Our target is translation initiation factor 2 alpha subunit (eIF-2alpha) from Methanococcus.

Here is the target's sequence: MEVFDSSVERFEKIKENQQNQDSDFKNDINDNENSEDLYNTEEFTCDEPDFPESEYDNPENEDFESLAHNLKNSMNNIFNKIKLAMDKPAVSIEKIEKGSEGNNNLLELINNKLDILIASNNEQTSKLDVITSEIDNVLSSIDNNSEKIIDALDAQDVKISGLLNLLQEIYEGVQDIKYILKEFTPENIDKASGVVDNLKCKIDNYMDNINEKAEA

And here is the binder we start from: DDKVEEIEKLMEEIEENPDDIEKQLDLMEEVLKIMMEAFAEIEEEQEELKKKIKGGDDDDDDPEKMLEEVKKIRERNENLIMLFLRLLQFMMSM

In silico complex, binder last:
């Protein structure tokens, strides 16, 4: 009534967990083919990893993506070994020796060995669950760090774009001053001073804007 | 890097000629042109780096190499911003 029904239920739960993880990695590979979407610099989500999983064959360097793939393959191999160990001990109790005293002792020894196998399988399954959780945490951390780097680069792009606009205005102002000061008359000096005052105002506005948008 | 050194040299020449406004204006025009080119190059490099981070090429999968590229771009950008602020400070004193 007993142990066999419980073991079958746990075995099917392990199979469901493994299938879900494999499906997630396959979706990641397909997203790599849409590089044009990545070129458009849309938001970078934790569910849309950059990691091409199709290179399981031969990872040359130990980067995060290759490490995650190798670890997942190792976990699947371990799970299959556990599954075989659970299926293999369909122990034939009929081969137990039937001496009057030895018969009970042999059955008790077999039951103890089965309990040890069940306990070992449970421990390995628990370790597999912990490793799977750690892989998920590492993948999430990698995605979060990449998003932070892209956000920082995007923030710098905005600052550089505003700075380039100011540089263009200053460049044009310097050209205007050079043109005005071809003759050093009091009138032309006053005109050039006006251009300088206007540039100083634009520079002050830019500096105030930077201080309001100061990032950590 | 070469542009940062060129700008520094030109800024020093501007500062060495405090009474020659025409020379100062010529040198400022050249500094501004080089600065705009340098910042445009940084924008291009940052865009290429963002593509590498999102694309996940085999060479792009080296996090240590990508971090070094980010650090190098940041350092050059900070040097250029410092030189730009130095130029602005000079212009505010004119």
């Amino acid at each position: 009534m007993e142990v066999f029904d419980s073991s079958v239920e746990r075995f099917e739960k392990i199979k469901e967990n493994q299938q879900n993880q494999d499906s997630d990695f396959k979706n990641d590979i397909n997203d790599n083919e849409n590089s044009e979407d990545l070129y458009n610099t849309e938001e970078f989500t934790c569910d849309e990893p950059d990691f091409p999983e199709s290179e399981y064959d031969n990872p040359e360097n130990e980067d995060f993506e290759s490490l995650a793939h190798n670890l997942k393959n190792s976990m699947n191999n371990i799970f299959n070994k556990i599954k075989l160990a659970m299926d293999k001990p369909a122990v034939s109790i009929e081969k137990i020796e039937k001496g009057s005293e030895g018969n009970n002792n042999l059955l008790e020894l077999i039951n103890n060995k089965l309990d040890i196998l069940i306990a070992s399988n449970n421990e390995q399954t628990s370790k597999l669950d912990v490793i799977t959780s750690e892989i998920d945490n590492v993948l999430s951390s990698i995605d979060n760090n990449s998003e932070k780097i892209i956000d920082a680069l995007d923030a710098q792009d905005v600052k550089i774009s505003g700075l380039l606009n100011l540089l263009q205005e200053i460049y044009e102002g310097v050209q205007d001053i050079k043109y005005i000061l071809k003759e050093f008359t009091p009138e032309n000096i006053d005109k050039a001073s006006g251009v300088v005052d206007n540039l100083k105002c634009k520079i002050d506005n830019y500096m105030d804007n930077i201080n309001e948008k100061a990032e950590a | 890097d070469d542009k940062v050194e060129e700008i520094e040299k030109l800024m020093e020449e501007i500062e060495e000629n405090p009474d020659d406004i025409e020379k100062q204006l010529d040198l400022m025009e050249e500094v501004l042109k080089i600065m705009m080119e340098a910042f445009a190059e940084i924008e291009e490099e940052q865009e290429e780096l963002k593509k590498k981070i999102k694309g996940g090429d085999d060479d792009d999968d080296d996090p240590e190499k990508m971090l070094e590229e980010v650090k190098k771009i940041r350092e050059r950008n900070e040097n250029l911003i410092m030189l730009f602020l130095r130029l602005l400070q000079f212009m505010m004193s004119m």

The structures and binding effects that follow are predictions, not measurements, and they may be mistaken.

## Trial 1: R74M

We begin with R74M, in the binder's third helix, and predicted affinity is about the same as for the starting design, our first baseline. The arginine only grazes the target's Q156, and so does the methionine. Removing a positive charge seems to matter little this far toward the edge of the interface, and the baseline stays.

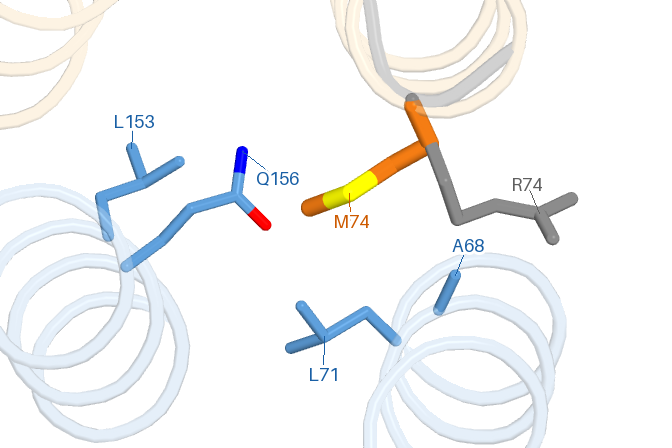
R74M near target A68, L71, L153 and Q156, with the old binder laid onto the new pose, the old side chain gray, the new one orange and target residues blue. Here and below, any dashes link polar atoms that lie close in one sampled model; the text counts only contacts that most of the models share.

## Trial 2: G55L

Next comes G55L, in the binder's second helix. It scores level with the baseline. Leucine generally suits a helix better than glycine and offers a sizeable nonpolar surface, but neither residue makes a lasting contact with the target. The added side chain apparently has little to do, and we keep the glycine.

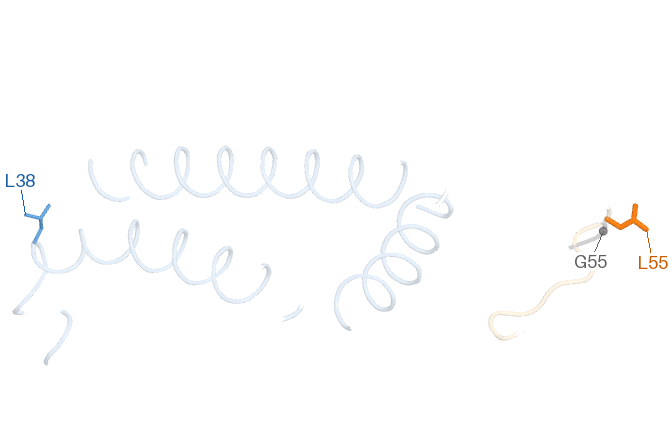
G55L, shown with the target's L38.

## Trial 3: E43S

With E43S, in the same helix, predicted affinity hardly moves. The glutamate rests against the target's I160, whereas the small serine just brushes I160 and D157. The binder shifts, and its F39 also loses contact with I160. Perhaps removing a negative charge near the acidic D157 makes up for the lost packing. The mutation is not carried forward.

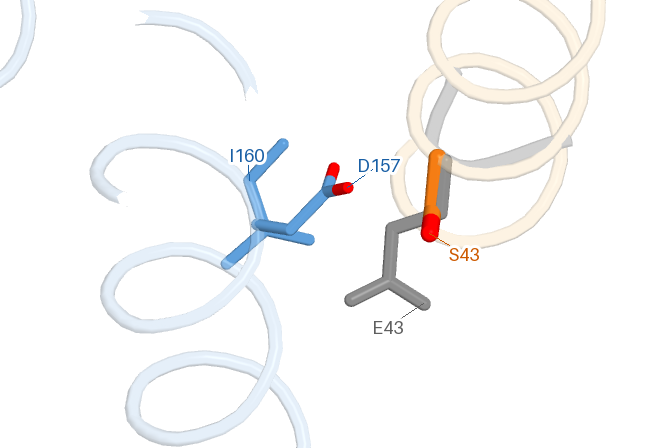
E43S beside target D157 and I160, with the old binder overlaid on the new pose.

## Trial 4: M36V and M91F

Now take M36V in the second helix together with M91F in the third. The pair scores below the baseline and is dropped. The binder's M36 lies across target L164, L167, Q168 and Y171, while the shorter valine reaches only the leucines. At position 91, methionine contacts the target's I170, but phenylalanine meets V196 instead. The pose changes, bringing binder K33 against Y171. Lost reach at position 36 is a plausible cost, although we cannot separate the two mutations.

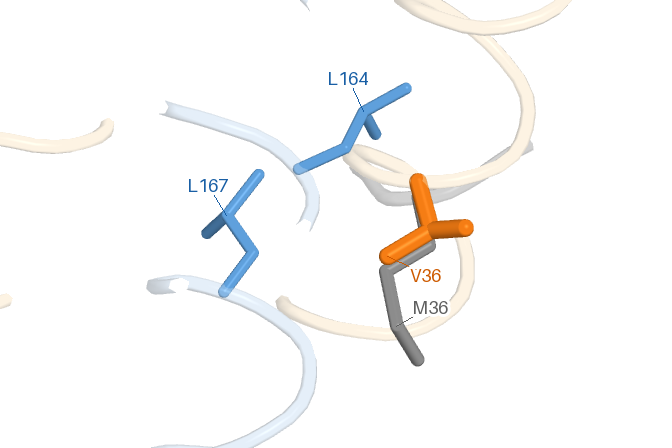
M36V with target L164 and L167, the old binder superimposed on the new pose.

## Trial 5: E29R and L32F

E29R and L32F sit about a turn apart on the second helix. With both in place, predicted affinity is far lower, and neither is kept. In the baseline, binder E29 lies against the target's Y171, hydrogen bonds to Q175 and forms a salt bridge with K178. Binder L32 nestles among target I170, Y171 and V174.

The variant cannot be placed reliably on the target, so we have no new contacts to read. Arginine might repel K178, and phenylalanine might crowd a space that fits leucine, but both ideas are inferences from the old structure.

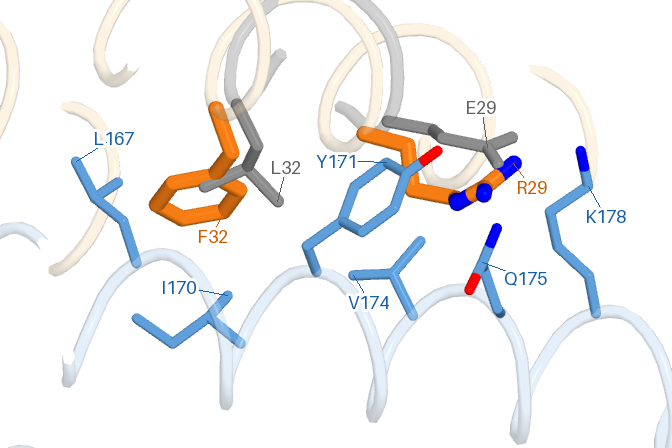
E29R and L32F, with the variant laid onto the earlier design's pose beside target L167, I170, Y171, V174, Q175 and K178.

## Trial 6: L25V and M94R

This trial pairs L25V in the second helix with M94R at the binder's very end, and it scores below the baseline. Leucine 25 contacts the target's I177 and K178, but in the shifted pose valine retains only K178. The terminal methionine has a glancing contact with target K200, and arginine finds no stable partner. Losing the nonpolar contact with I177 may be the problem, though either mutation could contribute. We leave both behind.

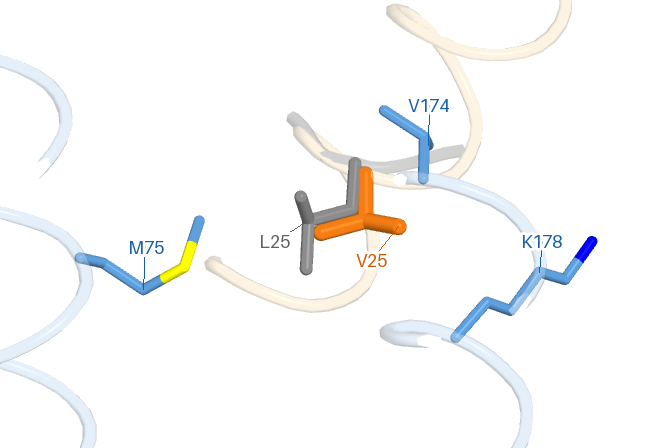
L25V near target M75, V174 and K178, with the old binder placed on the new pose.

## Trial 7: F39L and K54L

Two leucines enter the second helix through F39L and K54L. Predicted affinity is lower, so the baseline stands. The ring of binder F39 spans the target's I160, L163, L164 and L167, and leucine gives up L167. At position 54, old and new side chains both lean on target I150.

The binder also moves, its P63 meeting target A68 and its L67 meeting target F64. The reduced coverage at position 39 looks the likelier cause of the drop, but it is not tested alone.

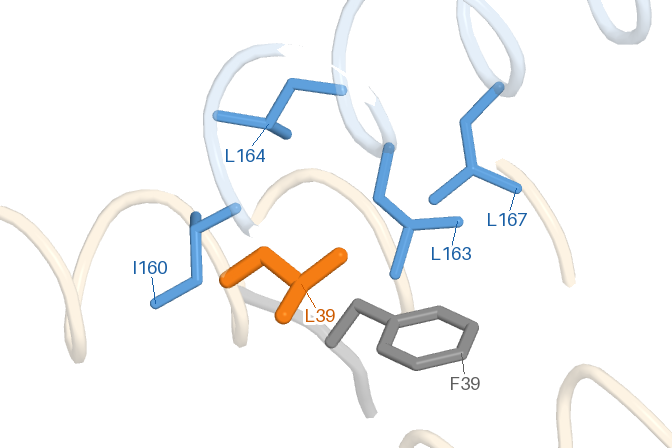
F39L among the target's I160, L163, L164 and L167.

## Trial 8: E43D

We return to binder position 43 with E43D, which scores below the baseline and is set aside. Aspartate keeps glutamate's charge on a side chain one carbon shorter. The packing against target I160 disappears, and the negative charge now sits close to the target's D157. Recall that serine also gives up that packing, with no overall penalty. The comparison suggests that repulsion between the two acids is what hurts here.

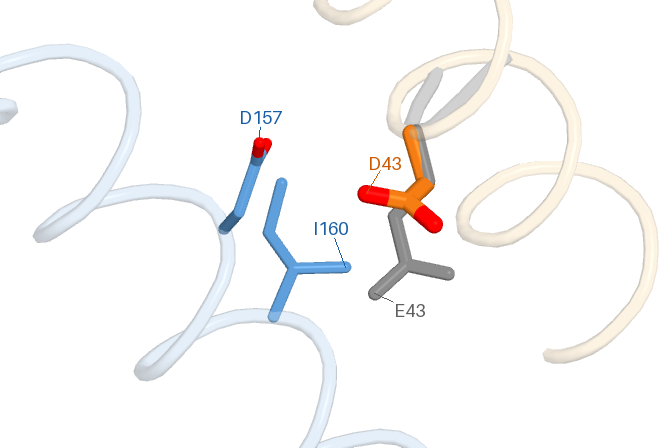
E43D next to target D157 and I160, the old binder overlaid on the new pose.

## Trial 9: K54R

K54R exchanges one positive side chain for another late in the second helix. Predicted affinity is essentially unchanged. Lysine and arginine both rest on the target's I150, presumably through the hydrocarbon stretch that each carries before its charged tip. Either seems adequate for that job, and the lysine remains.

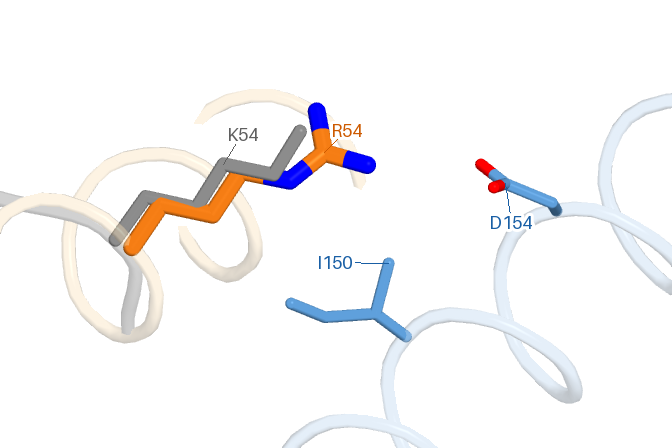
K54R with target I150 and D154, the old binder superimposed on the new pose.

## Trial 10: M36W

What about a large aromatic side chain, M36W? It scores below the baseline, and we keep methionine. Despite its size, tryptophan packs only against the target's L164, losing methionine's contacts with L167, Q168 and Y171. The pose shifts, and binder K33 again settles against Y171. Valine and tryptophan both cover less of this patch, which suggests that a long, flexible chain follows the surface better than a short branch or a rigid ring.

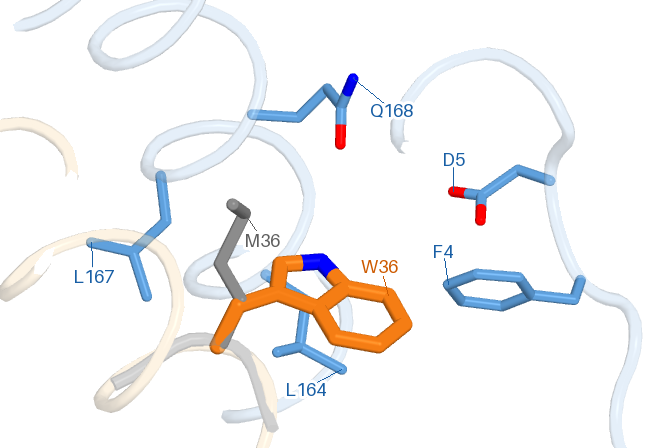
M36W near target F4, D5, L164, L167 and Q168, with the old binder laid onto the new pose.

## Trial 11: E43K and D57K

Here two charges are reversed, E43K in the second helix and D57K in the loop after it. Predicted affinity is higher, and this design becomes the baseline. Binder K43 keeps the packing against target I160, while adding a salt bridge to D157 and a hydrogen bond to S161. In the loop, D57 has no lasting target contact, and K57 only skims the target's D143.

There is a trade as the pose adjusts: the binder's Q46 loses its hydrogen bond to D157, and its K50 loses a salt bridge to the same residue. Still, a long positive side chain at position 43 fits what serine and aspartate have shown us. It is the natural explanation, although we cannot rule out a share for D57K.

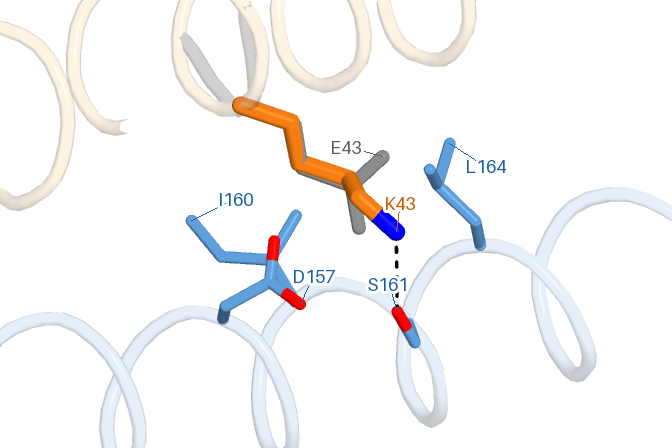
E43K with target D157, I160, S161 and L164, the old binder placed on the new pose.

## Trial 12: K33L

On this new baseline, K33L in the second helix scores about the same. Lysine makes only slight contact with the target's Y171, whereas leucine packs against it. The pose shifts, and binder E29 gains a hydrogen bond to that tyrosine too. Notice that these extra contacts bring no clear predicted benefit, and the structure does not tell us why. The lysine stays.

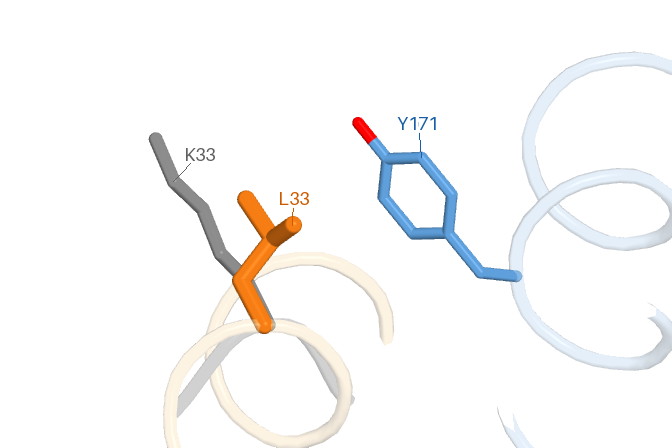
K33L beside the target's Y171.

## Trial 13: E29L and M36F

Combining E29L and M36F, both in the second helix, leaves predicted affinity about where it is. Leucine 29 gives up the hydrogen bond to target Q175 and the salt bridge to K178, and lies against Y171, V174 and Q175. Phenylalanine 36, like tryptophan earlier, contacts only the target's L164.

As the binder moves, its L25 gains target V174, and its K43 packs against D157 in place of I160. Binder F84 loses target L166, and binder M92 loses a backbone hydrogen bond to K200. New nonpolar packing may offset these losses, but the individual effects are hidden. Neither mutation is kept, though we learn that the E29 salt bridge is dispensable in this combination.

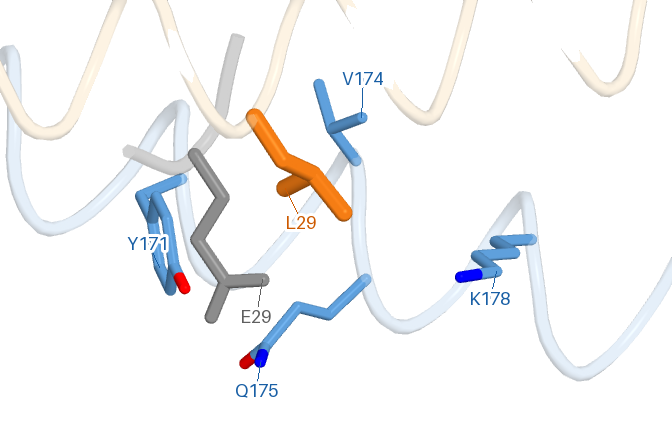
E29L with the target's Y171, V174, Q175 and K178.

## Trial 14: L80E

L80E puts an acid into the third helix, and the design scores below the baseline. Neither side chain has a stable contact with the target, so the effect is probably indirect, perhaps through disturbed packing within the binder. In the altered pose, binder I42 leaves target I160, K43 loses its salt bridge to target D157, and M92 loses its backbone hydrogen bond to target K200. Binder K33 does gain packing against Y171. We retain the leucine.

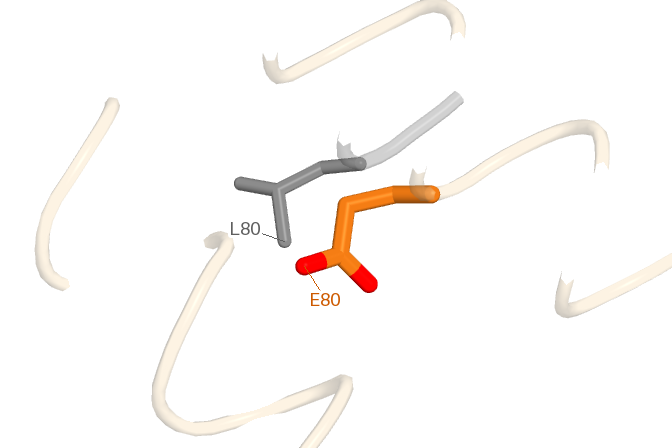
L80E, with no target residue near enough to be drawn.

## Trial 15: I53M

For I53M, toward the end of the second helix, predicted affinity is much the same. Although the pose shifts, methionine touches the very target residues that isoleucine does: S146, I149 and I150. This patch appears to accept either a branched or an unbranched nonpolar side chain. We continue with isoleucine.

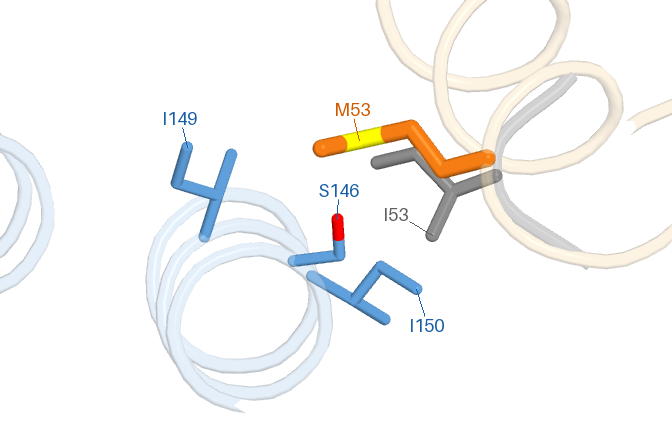
I53M against target S146, I149 and I150, the old binder overlaid on the new pose.

## Trial 16: I81Q

I81Q introduces a polar side chain into the third helix. It scores above the baseline and is carried forward with E43K and D57K. Isoleucine rests on the target's Y56, outside the main binding site, while glutamine lightly touches Q156 and L163 within it.

Those light contacts hardly explain the gain, so look along the binder's helix as the pose changes. Its F84 gains target Y206, L88 gains target L166, and M91 gains target L199. In exchange, F84 leaves target I170, and binder Q46 loses its hydrogen bond to Q156. The benefit may come from the third helix seating itself better on the target's nonpolar surface.

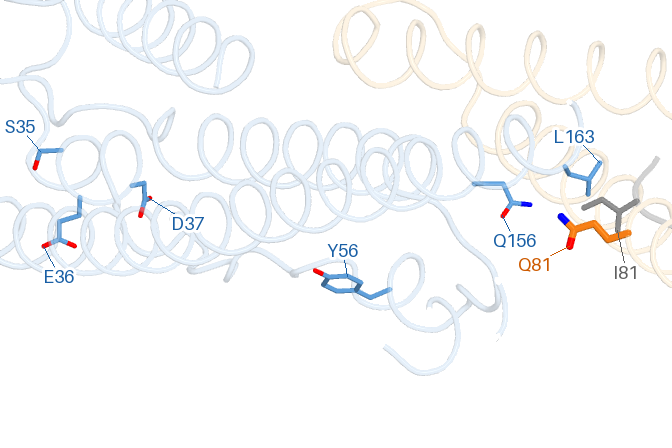
I81Q with the target's S35, E36, D37, Y56, Q156 and L163.

## Trial 17: K33S

Back in the second helix, K33S makes no real difference to predicted affinity. In the current baseline, lysine packs against the target's Y171, which serine scarcely reaches. Elsewhere, binder N77 picks up a hydrogen bond to target Q156. Since leucine is also neutral here, position 33 seems to be a tolerant edge of the interface. The baseline is unchanged.

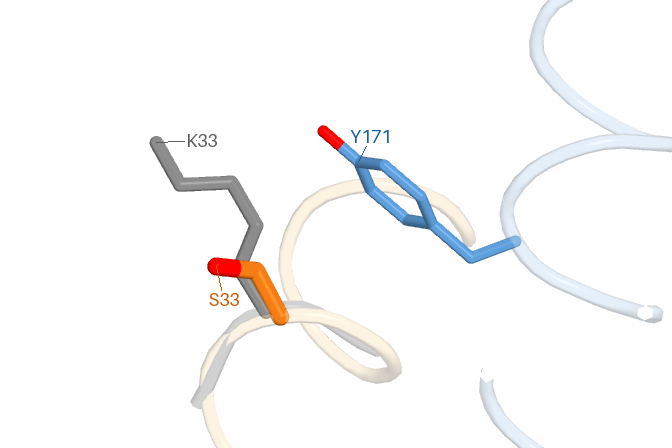
K33S beside target Y171, with the old binder superimposed on the new pose.

## Trial 18: Q46K and Q89R

Q46K in the second helix and Q89R in the third each add a positive charge. Together they score far below the baseline, and both are dropped. Locally, lysine 46 looks comfortable: it keeps glutamine's contacts with target L153 and Q156, adds I160, and hydrogen bonds to Q156. Position 89 has no lasting target contact before or after.

But the pose shifts. Binder K43 loses its salt bridge to target D157, binder K50 forms one instead, and the binder's acidic E47 comes close to that same aspartate. Binder L88 also loses target L166. Disruption of the charges around D157 is a reasonable reading, though we cannot assign the loss to either mutation.

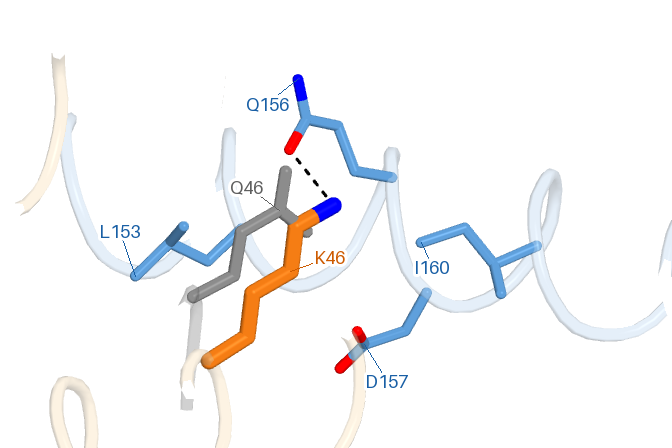
Q46K among the target's L153, Q156, D157 and I160.

## The resulting design

The best design is the one from trial 16, carrying E43K, D57K and I81Q. Its predicted affinity is far higher than that of the starting design, and its interface is modelled with confidence.

Here is its sequence: DDKVEEIEKLMEEIEENPDDIEKQLDLMEEVLKIMMEAFAEIKEEQEELKKKIKGGKDDDDDPEKMLEEVKKIRERNENLQMLFLRLLQFMMSM

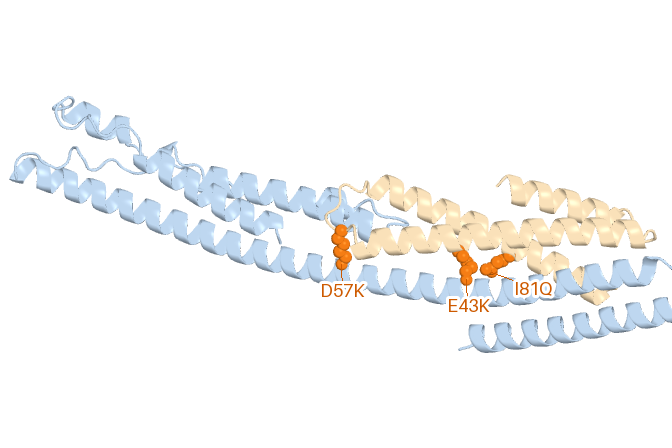
The whole final complex, with the target pale blue, the binder pale orange and the side chains that differ from the start as orange spheres.

So what does this target want? The predictions favor a long nonpolar face laid against the target's helical surface from I149 to I177. At its center, binder L32, M35, M36, F39 and I42 cover the stretch from target I160 to V174, with binder L25 extending one end and L49 and I53 the other. From the third helix, F84, L85, L88, M91 and M92 add large nonpolar side chains that carry the interface across to the target's L199 to M207 region. A neutral, polar glutamine is preferred to isoleucine at binder position 81.

Around that face, the predictions favor matched charges. A long positive side chain at binder position 43 suits target D157 and I160, and binder K50 pairs with D154. The binder's acidic D26 and E29 meet target K178, although leucine at 29 is tolerated alongside M36F. Binder positions 33, 53, 54, 55 and 74 each accept at least one alternative.

The predictions argue against a short acid at binder position 43, tryptophan at 36 and glutamate at 80. With less certainty, because the mutations come in pairs, they also discourage smaller side chains at 25, 36 and 39. Above all, they disfavor arginine at 29 combined with phenylalanine at 32, and added positive charge at 46 and 89 together.